# Designing a Minibinder Against Ribosomal RNA Small Subunit Methyltransferase D

The surface covered by the binder consisted of an exposed β-strand, a neighboring helix, and the loops at either end of the strand. It belonged to the target, ribosomal RNA small subunit methyltransferase D from Enterobacteriaceae, and the binder was a small protein of 83 residues. Every structure and outcome described here was computed, and none rests on a binding measurement.

Target sequence: MVDARCLDCFAGSGALGLEALSRYAADATLLEMDRAVSQQLQKNLATLKAANARVVNANTLAFLAQPGTPHHVVFVDPPFRKGLLEETLQLLETKGWLADDALIYVESEWKRSAARSGELGIIP

Starting binder sequence: MKKKKKKRYILKIFLEGEGGLDVVEISASKEVSKVWKEVFEIQEEAKKKSKSPEEFRERFMSYLIKFLEERGFEYKLRKILLQ

Predicted starting complex, target first:
Amino acid sequence: MVDARCLDCFAGSGALGLEALSRYAADATLLEMDRAVSQQLQKNLATLKAANARVVNANTLAFLAQPGTPHHVVFVDPPFRKGLLEETLQLLETKGWLADDALIYVESEWKRSAARSGELGIIP
Amino acid sequence: MKKKKKKRYILKIFLEGEGGLDVVEISASKEVSKVWKEVFEIQEEAKKKSKSPEEFRERFMSYLIKFLEERGFEYKLRKILLQ
């Protein structure tokens, strides 16, 4: 997948979006609502010289409620709330955030020991 | 109209397994949020009936595959090995 646009809806550490950038994505948008976490993520991007990644400090549902642009790879790994994941998927689909044949990576709470997720290459 | 007929999204669900991850790739043509909701309910049922992580993993996979086949979803199973 050349020139893939990636959206990490609940970025946290940014591990998923950064992994996509290292392997195939042309750019990545990382959404993180917590200001301190987003600031640390921005520092980490600067250290890694990740010019094609950007952090948006925003509430994910509010951000996605706007008209979107198509993204080819989307990560949805929200904190513990089953309704939040469902709401996010609904906005992604209805507001135009998904390209044709978009890959939607959903990591659920059942993946408790995922400390090695970034190393496993969860990318196709 | 925002209905997306013929469009296809691929939901990738990851489960921790022995020496790697098991991945279920589900092709959904619309209403991916509802597909996820049903998968989540299957997960919760499997957790309720299981007494160990290994039993949960086997039960969840079994229930999920049964659901996908009964509903006619196109899906693919993959395994990602650690190192």

In the starting model, the binder's first strand ran alongside the target's strand, with backbone hydrogen bonds extending from target Asp101 to Val106. The binder's first helix lay against the target's helix, where binder Val32 and Trp36 met nonpolar residues such as target Leu89. Farther along, binder Phe56 in the second helix reached Trp110 in a target loop. Each step below was made on the best design so far and compared with it.

## The end of the target strand and the Trp110 loop

Step 1 changed lysine 47 to methionine in the binder's first helix, and computed binding stayed about level. The lysine had made no persistent contact, whereas the methionine lay against target Trp110 in a shifted pose. A flexible nonpolar chain is a reasonable partner for an indole ring, but the contact brought no net benefit, and the mutation was not kept.

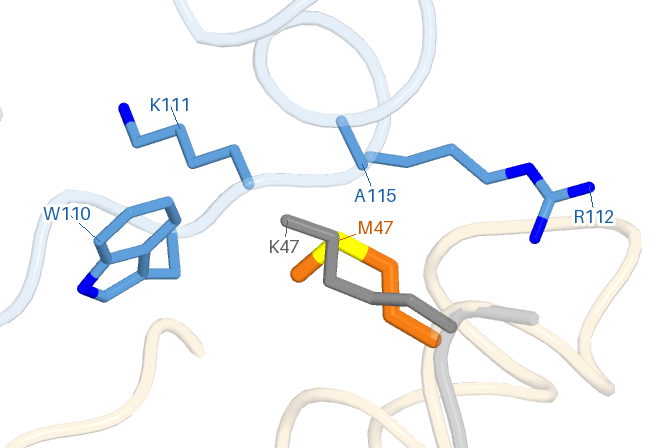
Lysine 47 to methionine near target Trp110, Lys111, Arg112 and Ala115, with the old side chain in gray, the new one in orange and target residues in blue. These views use one predicted model apiece and draw its polar contacts as dashes; a bond that most other predictions lack is treated as absent in the text.

In step 2, leucine 15 to alanine in the binder's first strand, computed binding went up. The leucine had no lasting partner on the target, and the alanine only grazed target Ser108. The gains appeared elsewhere: binder Gln43 settled against Ser108 and hydrogen-bonded to the backbone of target Glu109, while binder Lys47 met Trp110. Removing the leucine may have let the first helix approach this loop more closely. This became the best design so far.

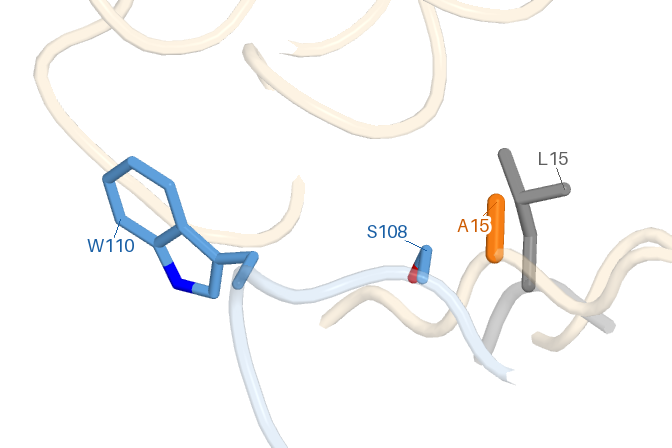
Leucine 15 to alanine, shown with target Ser108 and Trp110.

## The binder's first helix and its surroundings

Step 3, phenylalanine 40 to tyrosine in the first helix, left computed binding essentially unchanged. The phenylalanine had touched target Lys82, but the tyrosine found no regular partner. Binder Val32 lost its packing against target Glu93, Lys37 left target Glu86, and Gln43 lost its bond to target Glu109. These losses carried no clear cost, and phenylalanine was retained.

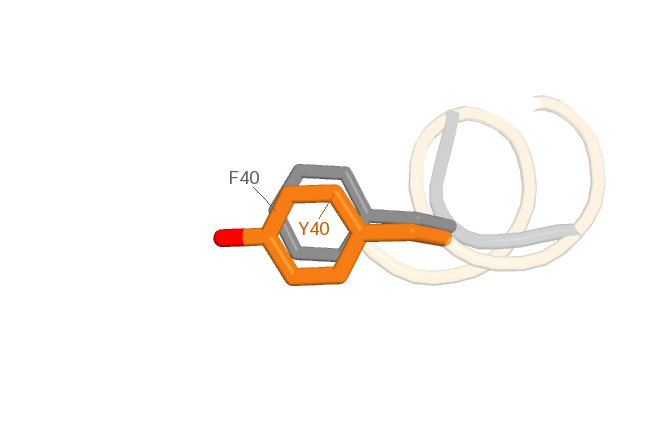
Phenylalanine 40 to tyrosine, with the old binder laid onto the new pose and no target residue close enough to be drawn.

Step 4 changed lysine 51 to phenylalanine in the loop after that helix, with little effect on computed binding. The lysine had made no sustained contact, and the ring only brushed target Trp110. Binder Phe60 gained contact with target Ser108, while binder Lys12 lost contact with target Tyr105. The new ring was probably too peripheral to bury much surface, and it was not adopted.

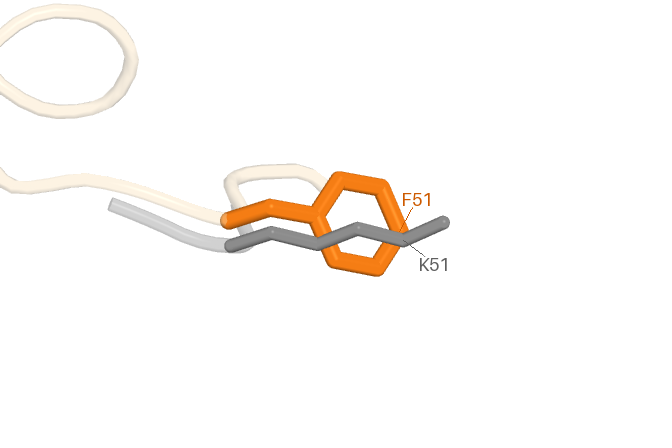
Lysine 51 to phenylalanine, with no target residue close enough to be drawn.

## The paired strands and the helix beside them

After step 5, glutamate 16 to tyrosine in the first strand, computed binding was much as before. The glutamate had hydrogen-bonded to target Ser113. The tyrosine bonded to target Glu107 instead and rested against that residue and Leu120, while binder Lys37 parted from target Glu86. One set of interactions seemed to have been traded for another of similar value, and the design stayed as it was.

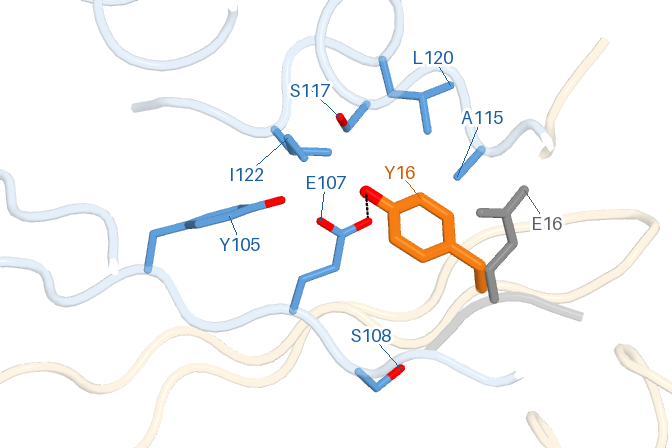
Glutamate 16 to tyrosine among target Tyr105, Glu107, Ser108 and Leu120.

Step 6 changed serine 33 to alanine in the first helix, and computed binding held steady. Both residues lay against target Leu89 and Gln90, and the alanine also reached Glu86. The serine hydroxyl therefore appeared dispensable, although removing it offered no advantage. Serine remained.

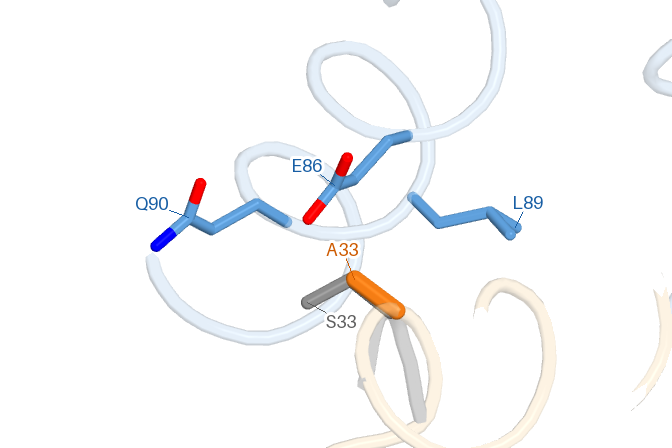
Serine 33 to alanine beside target Glu86, Leu89 and Gln90.

With step 7, lysine 12 to isoleucine in the first strand, computed binding went up. The lysine had formed backbone hydrogen bonds with target Ile104 and Val106 and lain against Tyr105. In the new, shifted pose, the isoleucine made only slight contact with Val106, and binder Gln43 no longer rested on target Ser108. These contacts did not explain the gain. Isoleucine branches at its β-carbon and generally favors strands, which may have helped. The mutation was carried forward.

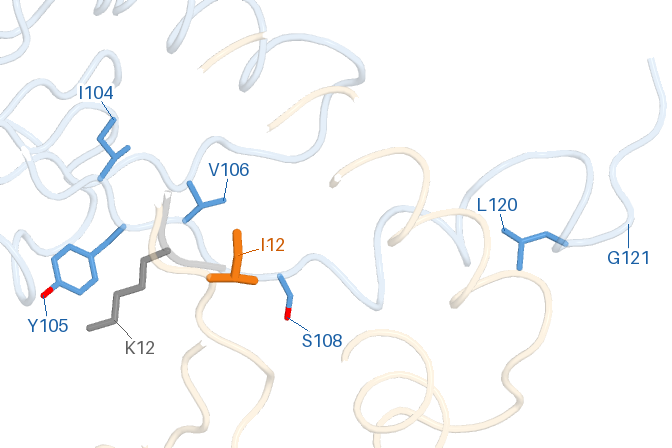
Lysine 12 to isoleucine, shown with target Ile104, Tyr105, Val106 and Ser108.

## The target-facing side of the first helix

Step 8 changed phenylalanine 40 to leucine, and computed binding went down sharply. The phenylalanine had no persistent target contact at this stage, yet the leucine variant could not be placed on the target with confidence. Since tyrosine had been tolerated in an earlier design, an aromatic ring here may have supported the binder's own structure. Phenylalanine stayed.

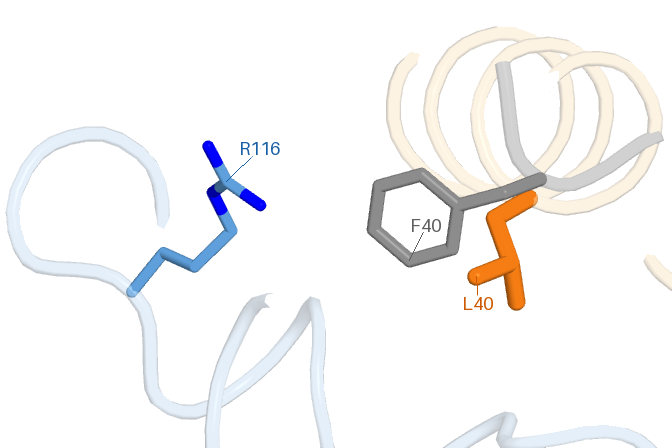
Phenylalanine 40 to leucine near target Arg116, with the variant laid onto the earlier design's pose.

Step 9, valine 32 to alanine at the start of the same helix, also sent computed binding far down. The valine had nestled among target Leu89, Glu93 and Ile104, bridging the target's helix and strand. Alanine kept the backbone hydrogen bond to Glu93 but lost the packing. Its lone methyl group was probably too small to fill this largely nonpolar site, and the mutation was discarded.

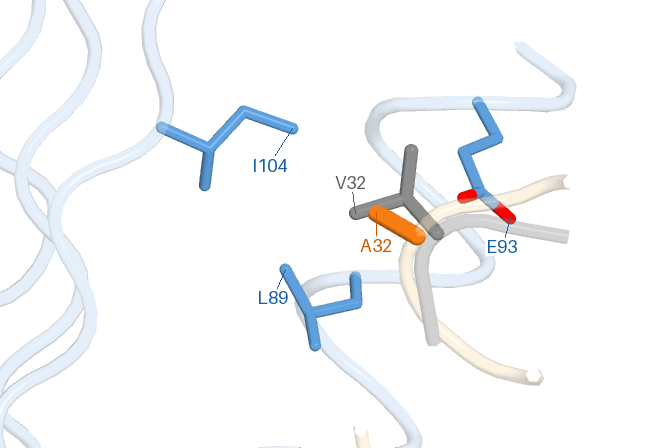
Valine 32 to alanine, facing target Leu89, Glu93 and Ile104.

When step 10 changed glutamine 43 to asparagine, farther along the helix, computed binding went down. The glutamine had touched target Glu109 and hydrogen-bonded to its backbone, whereas the asparagine held no lasting contact. Both carry an amide, but asparagine is one methylene shorter and apparently could not reach the loop. Glutamine was kept.

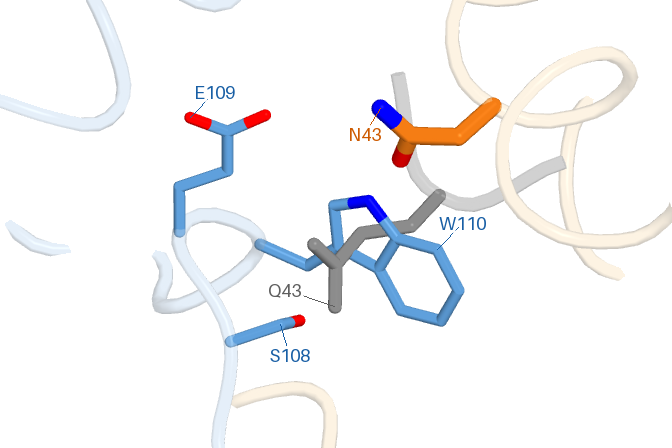
Glutamine 43 to asparagine near target Ser108, Glu109 and Trp110.

## Along the first strand to the Trp110 loop

Step 11 changed leucine 11 to isoleucine, and computed binding went down. In the best design so far, Leu11 held the backbone bonds to target Ile104 and Val106 that had once belonged to residue 12, and it lay against target Leu103 and Tyr105. Isoleucine kept these partners, although the pose shifted. The contacts left the loss unexplained, but a preference for strands was evidently not enough at this position. Leucine was retained.

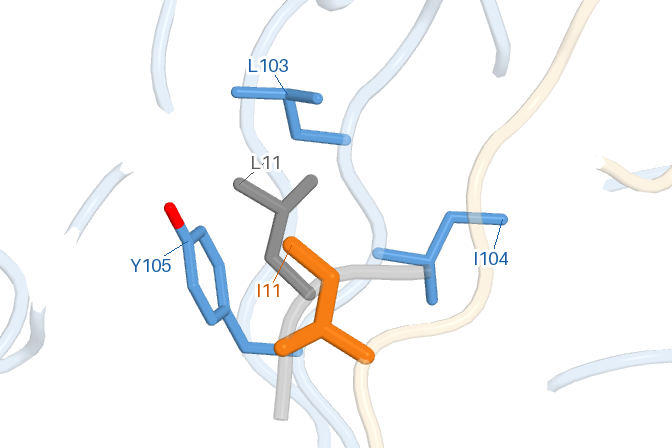
Leucine 11 to isoleucine alongside target Leu103, Ile104 and Tyr105.

In step 12, alanine 15 to valine, computed binding went up. Like alanine, valine only skimmed target Ser108, but the pose shifted and interactions appeared toward both ends of the strand. Binder Lys7 bonded to the backbone of target Leu98, binder Arg8 formed a salt bridge with target Asp101, and the backbone of binder Phe14 bonded to Ser108. Valine may have steadied the strand while remaining more compact than the original leucine. This became the best design so far.

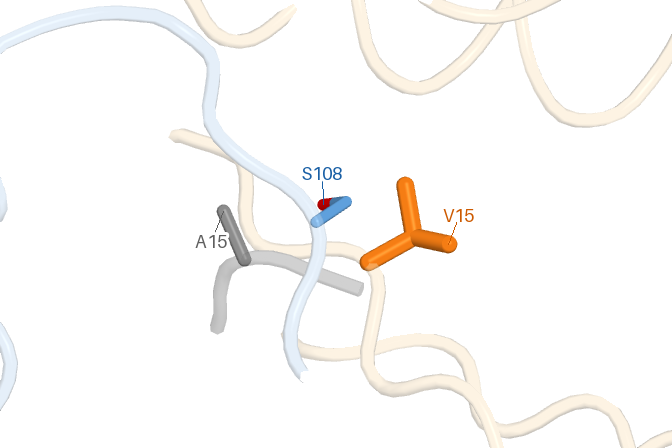
Alanine 15 to valine near target Ser108, with the old binder laid onto the new pose.

Step 13 combined glutamate 16 to histidine in the first strand with phenylalanine 56 to tyrosine in the second helix, and computed binding went up. Glu16 had formed a salt bridge with target Arg116 but also sat close to the like charge of target Glu107. Histidine hydrogen-bonded to Glu107, paired its backbone with target Ser108 and touched Glu109. Phe56 had rested against target Ser108 and Trp110; tyrosine kept the Trp110 contact, met Glu109 and hydrogen-bonded to Ser108.

Nearby, binder Gln43 exchanged packing against Ser108 for a hydrogen bond, and Lys47 gained a backbone bond to Trp110. The bonds that Lys7 and Phe14 had gained in step 12 were lost. Relief of charge repulsion and the added tyrosine hydroxyl were both plausible contributors, but neither mutation was tested alone. Both were carried forward.

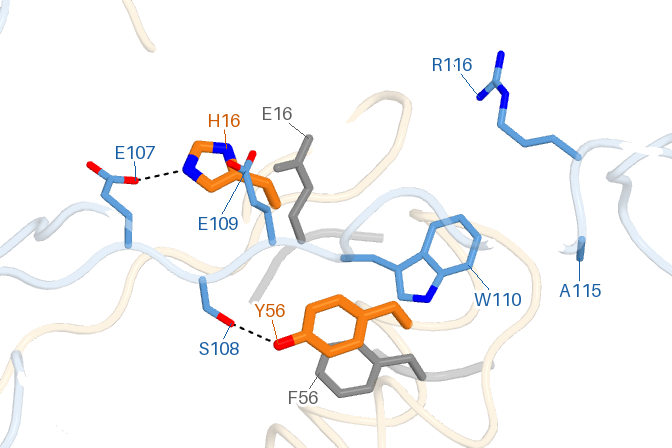
Glutamate 16 to histidine and phenylalanine 56 to tyrosine around target Glu107, Ser108, Glu109, Trp110 and Arg116.

## The target helix and the strand edge

Step 14 repeated serine 33 to alanine in this newer design, and computed binding again hardly moved. Alanine preserved the contacts with target Leu89 and Gln90 but lacked the backbone hydrogen bond to Glu93. Binder Lys7 regained its bond to target Leu98, and binder Leu82 met target Leu120. With no net advantage, the mutation was set aside.

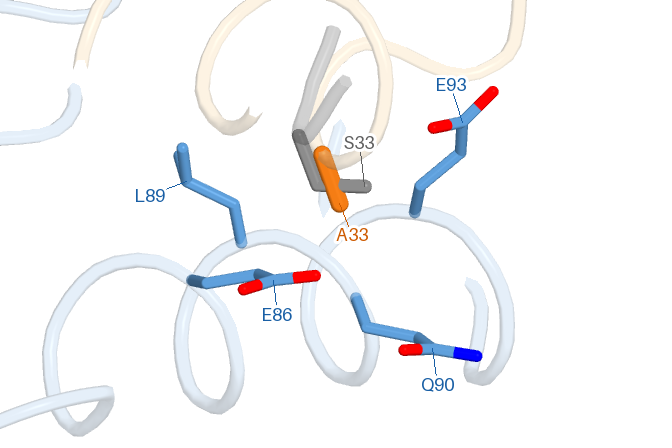
Serine 33 to alanine, shown with target Glu86, Leu89, Gln90 and Glu93.

Step 15 changed isoleucine 10 to proline in the first strand, and computed binding went down steeply. The isoleucine had formed backbone hydrogen bonds with target Ala102 and Ile104 and lain against Leu103. Proline touched Asp101 and Leu103 but made neither bond. The backbone bonds from binder Arg8 to target Asp101 and from binder Glu31 to target Glu93 also disappeared. Proline has no amide hydrogen to donate and restricts the backbone, so it probably disrupted the strand pairing. It was not kept.

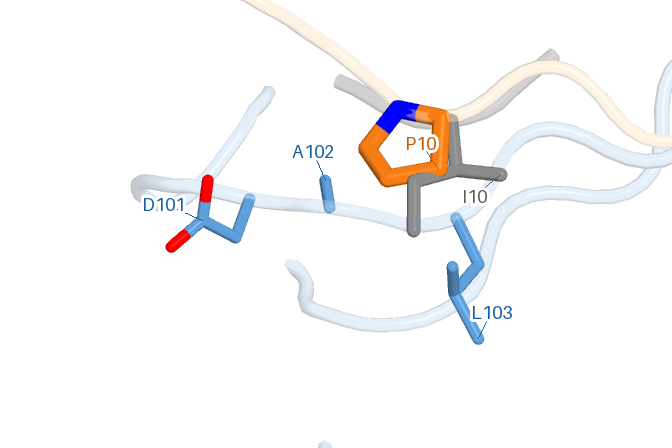
Isoleucine 10 to proline opposite target Asp101, Ala102 and Leu103.

With step 16, leucine 11 to methionine, computed binding went down. The leucine now sat against target Ile104, whereas methionine made only glancing contact with Ile104 and Leu89. Together with the isoleucine result, this suggested that leucine's particular shape mattered more than nonpolar character alone. Leucine again stayed.

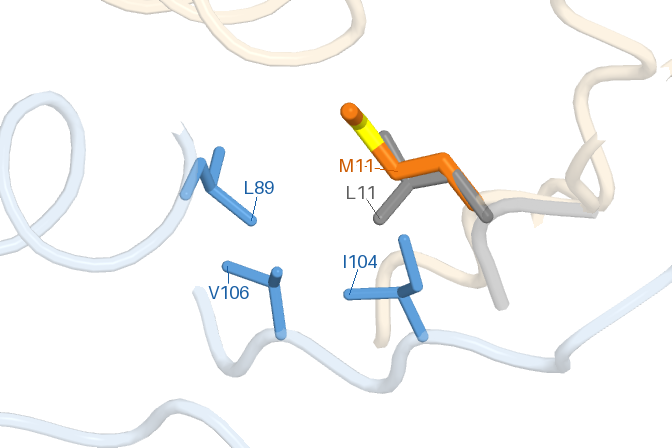
Leucine 11 to methionine near target Leu89, Ile104 and Val106.

Step 17, serine 33 to asparagine, made no appreciable difference to computed binding. Asparagine kept the contacts with target Leu89 and Gln90, added Glu86, and lost the backbone bond to Glu93. Binder Leu82 again reached target Leu120. Position 33 seemed to accept several small side chains equally well, and serine was left in place.

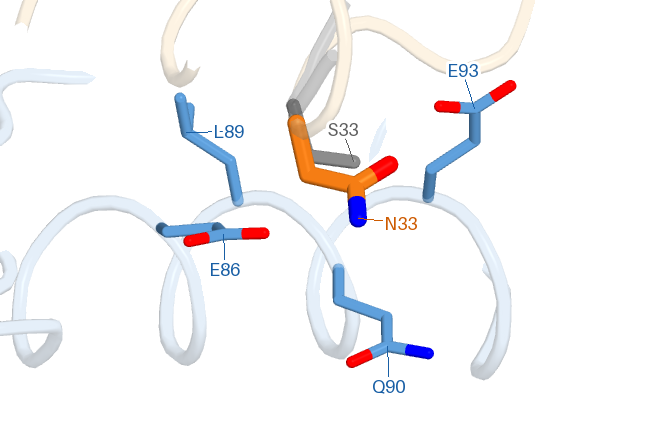
Serine 33 to asparagine beside target Glu86, Leu89, Gln90 and Glu93.

Step 18 changed isoleucine 10 to methionine, and computed binding remained about the same. Methionine preserved the backbone bonds to target Ala102 and Ile104 as well as the contact with Leu103. Set beside the proline result, this implied that the position depended more on its backbone than on its exact side chain. Isoleucine was retained.

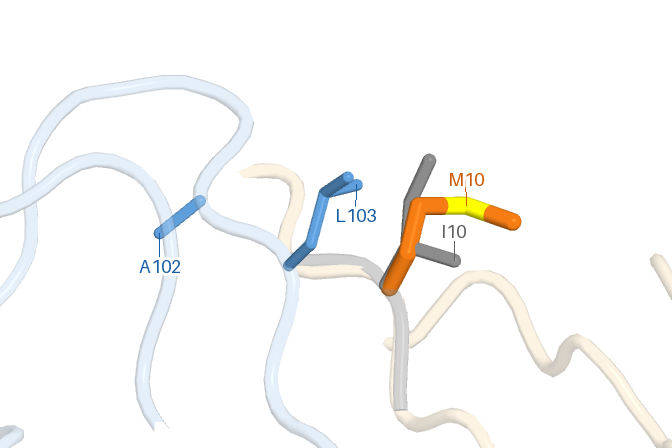
Isoleucine 10 to methionine opposite target Ala102 and Leu103.

Step 19 paired phenylalanine 14 to leucine in the first strand with lysine 47 to arginine in the first helix, leaving computed binding roughly where it had been. Leucine kept the phenylalanine's backbone bonds to target Val106 and Ser108 and its contact with Glu107, but exchanged Tyr105 for Ile122. Arginine kept the lysine's interactions with target Trp110 and added hydrogen bonds to the backbone of Glu109 and Trp110. Each mutation may have been neutral, or their effects may have canceled. Neither was adopted.

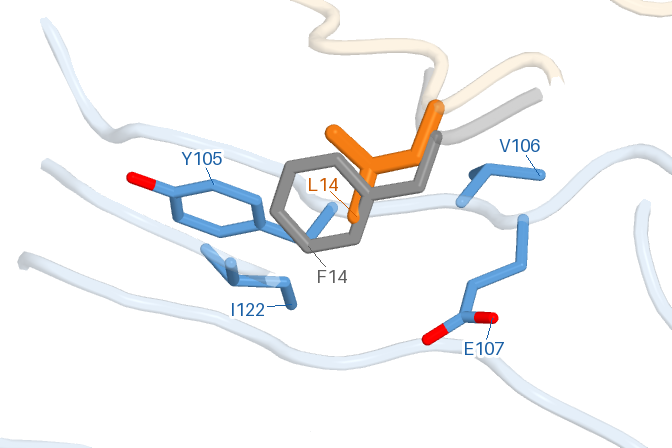
Phenylalanine 14 to leucine among target Tyr105, Val106, Glu107 and Ile122.

## The complete interface

The best design overall came from step 13. It differed from the start by Ile12, Val15, His16 and Tyr56. Its computed binding was far better than that of the starting design, and its interface was predicted with confidence.

Final binder sequence: MKKKKKKRYILIIFVHGEGGLDVVEISASKEVSKVWKEVFEIQEEAKKKSKSPEEYRERFMSYLIKFLEERGFEYKLRKILLQ

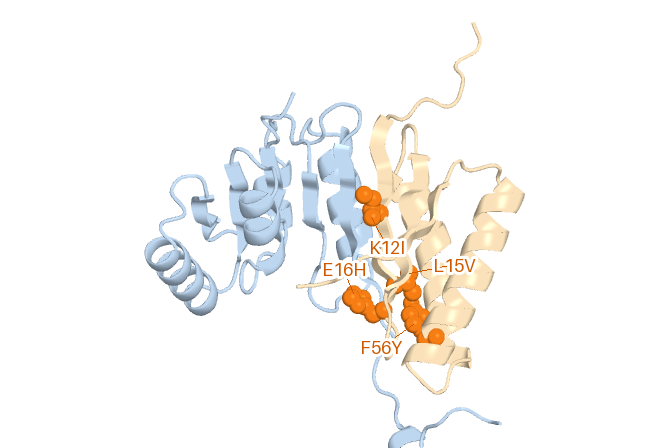
The whole final complex, with the target in pale blue, the binder in pale orange and the side chains that differ from the start as orange spheres.

The predictions favored a binder that paired with the target's strand from Asp101 to Ser108, through the backbones of binder residues 8, 10, 12, 14 and 16. Position 10 accepted isoleucine or methionine, while position 11 did best with leucine. The β-branched residues isoleucine and valine were preferred at positions 12 and 15, although the reasons remained uncertain.

Between the target's helix and strand, the models favored nonpolar bulk. Binder Val32 covered target Ile104, and Trp36, which was never varied, covered target Leu85, Leu89 and Val106. Position 33 was permissive, and position 40 appeared to need an aromatic ring. Around target Glu107 to Trp110, the predictions favored side chains able to reach the target and hydrogen-bond to it: glutamine at 43, and histidine at 16 together with tyrosine at 56.

The changes to avoid, according to the predictions, were proline in the paired strand, shorter side chains at 32 or 43, leucine at 40, and isoleucine or methionine at 11. Adding nonpolar side chains near target Trp110, at binder position 47 or 51, brought no computed benefit.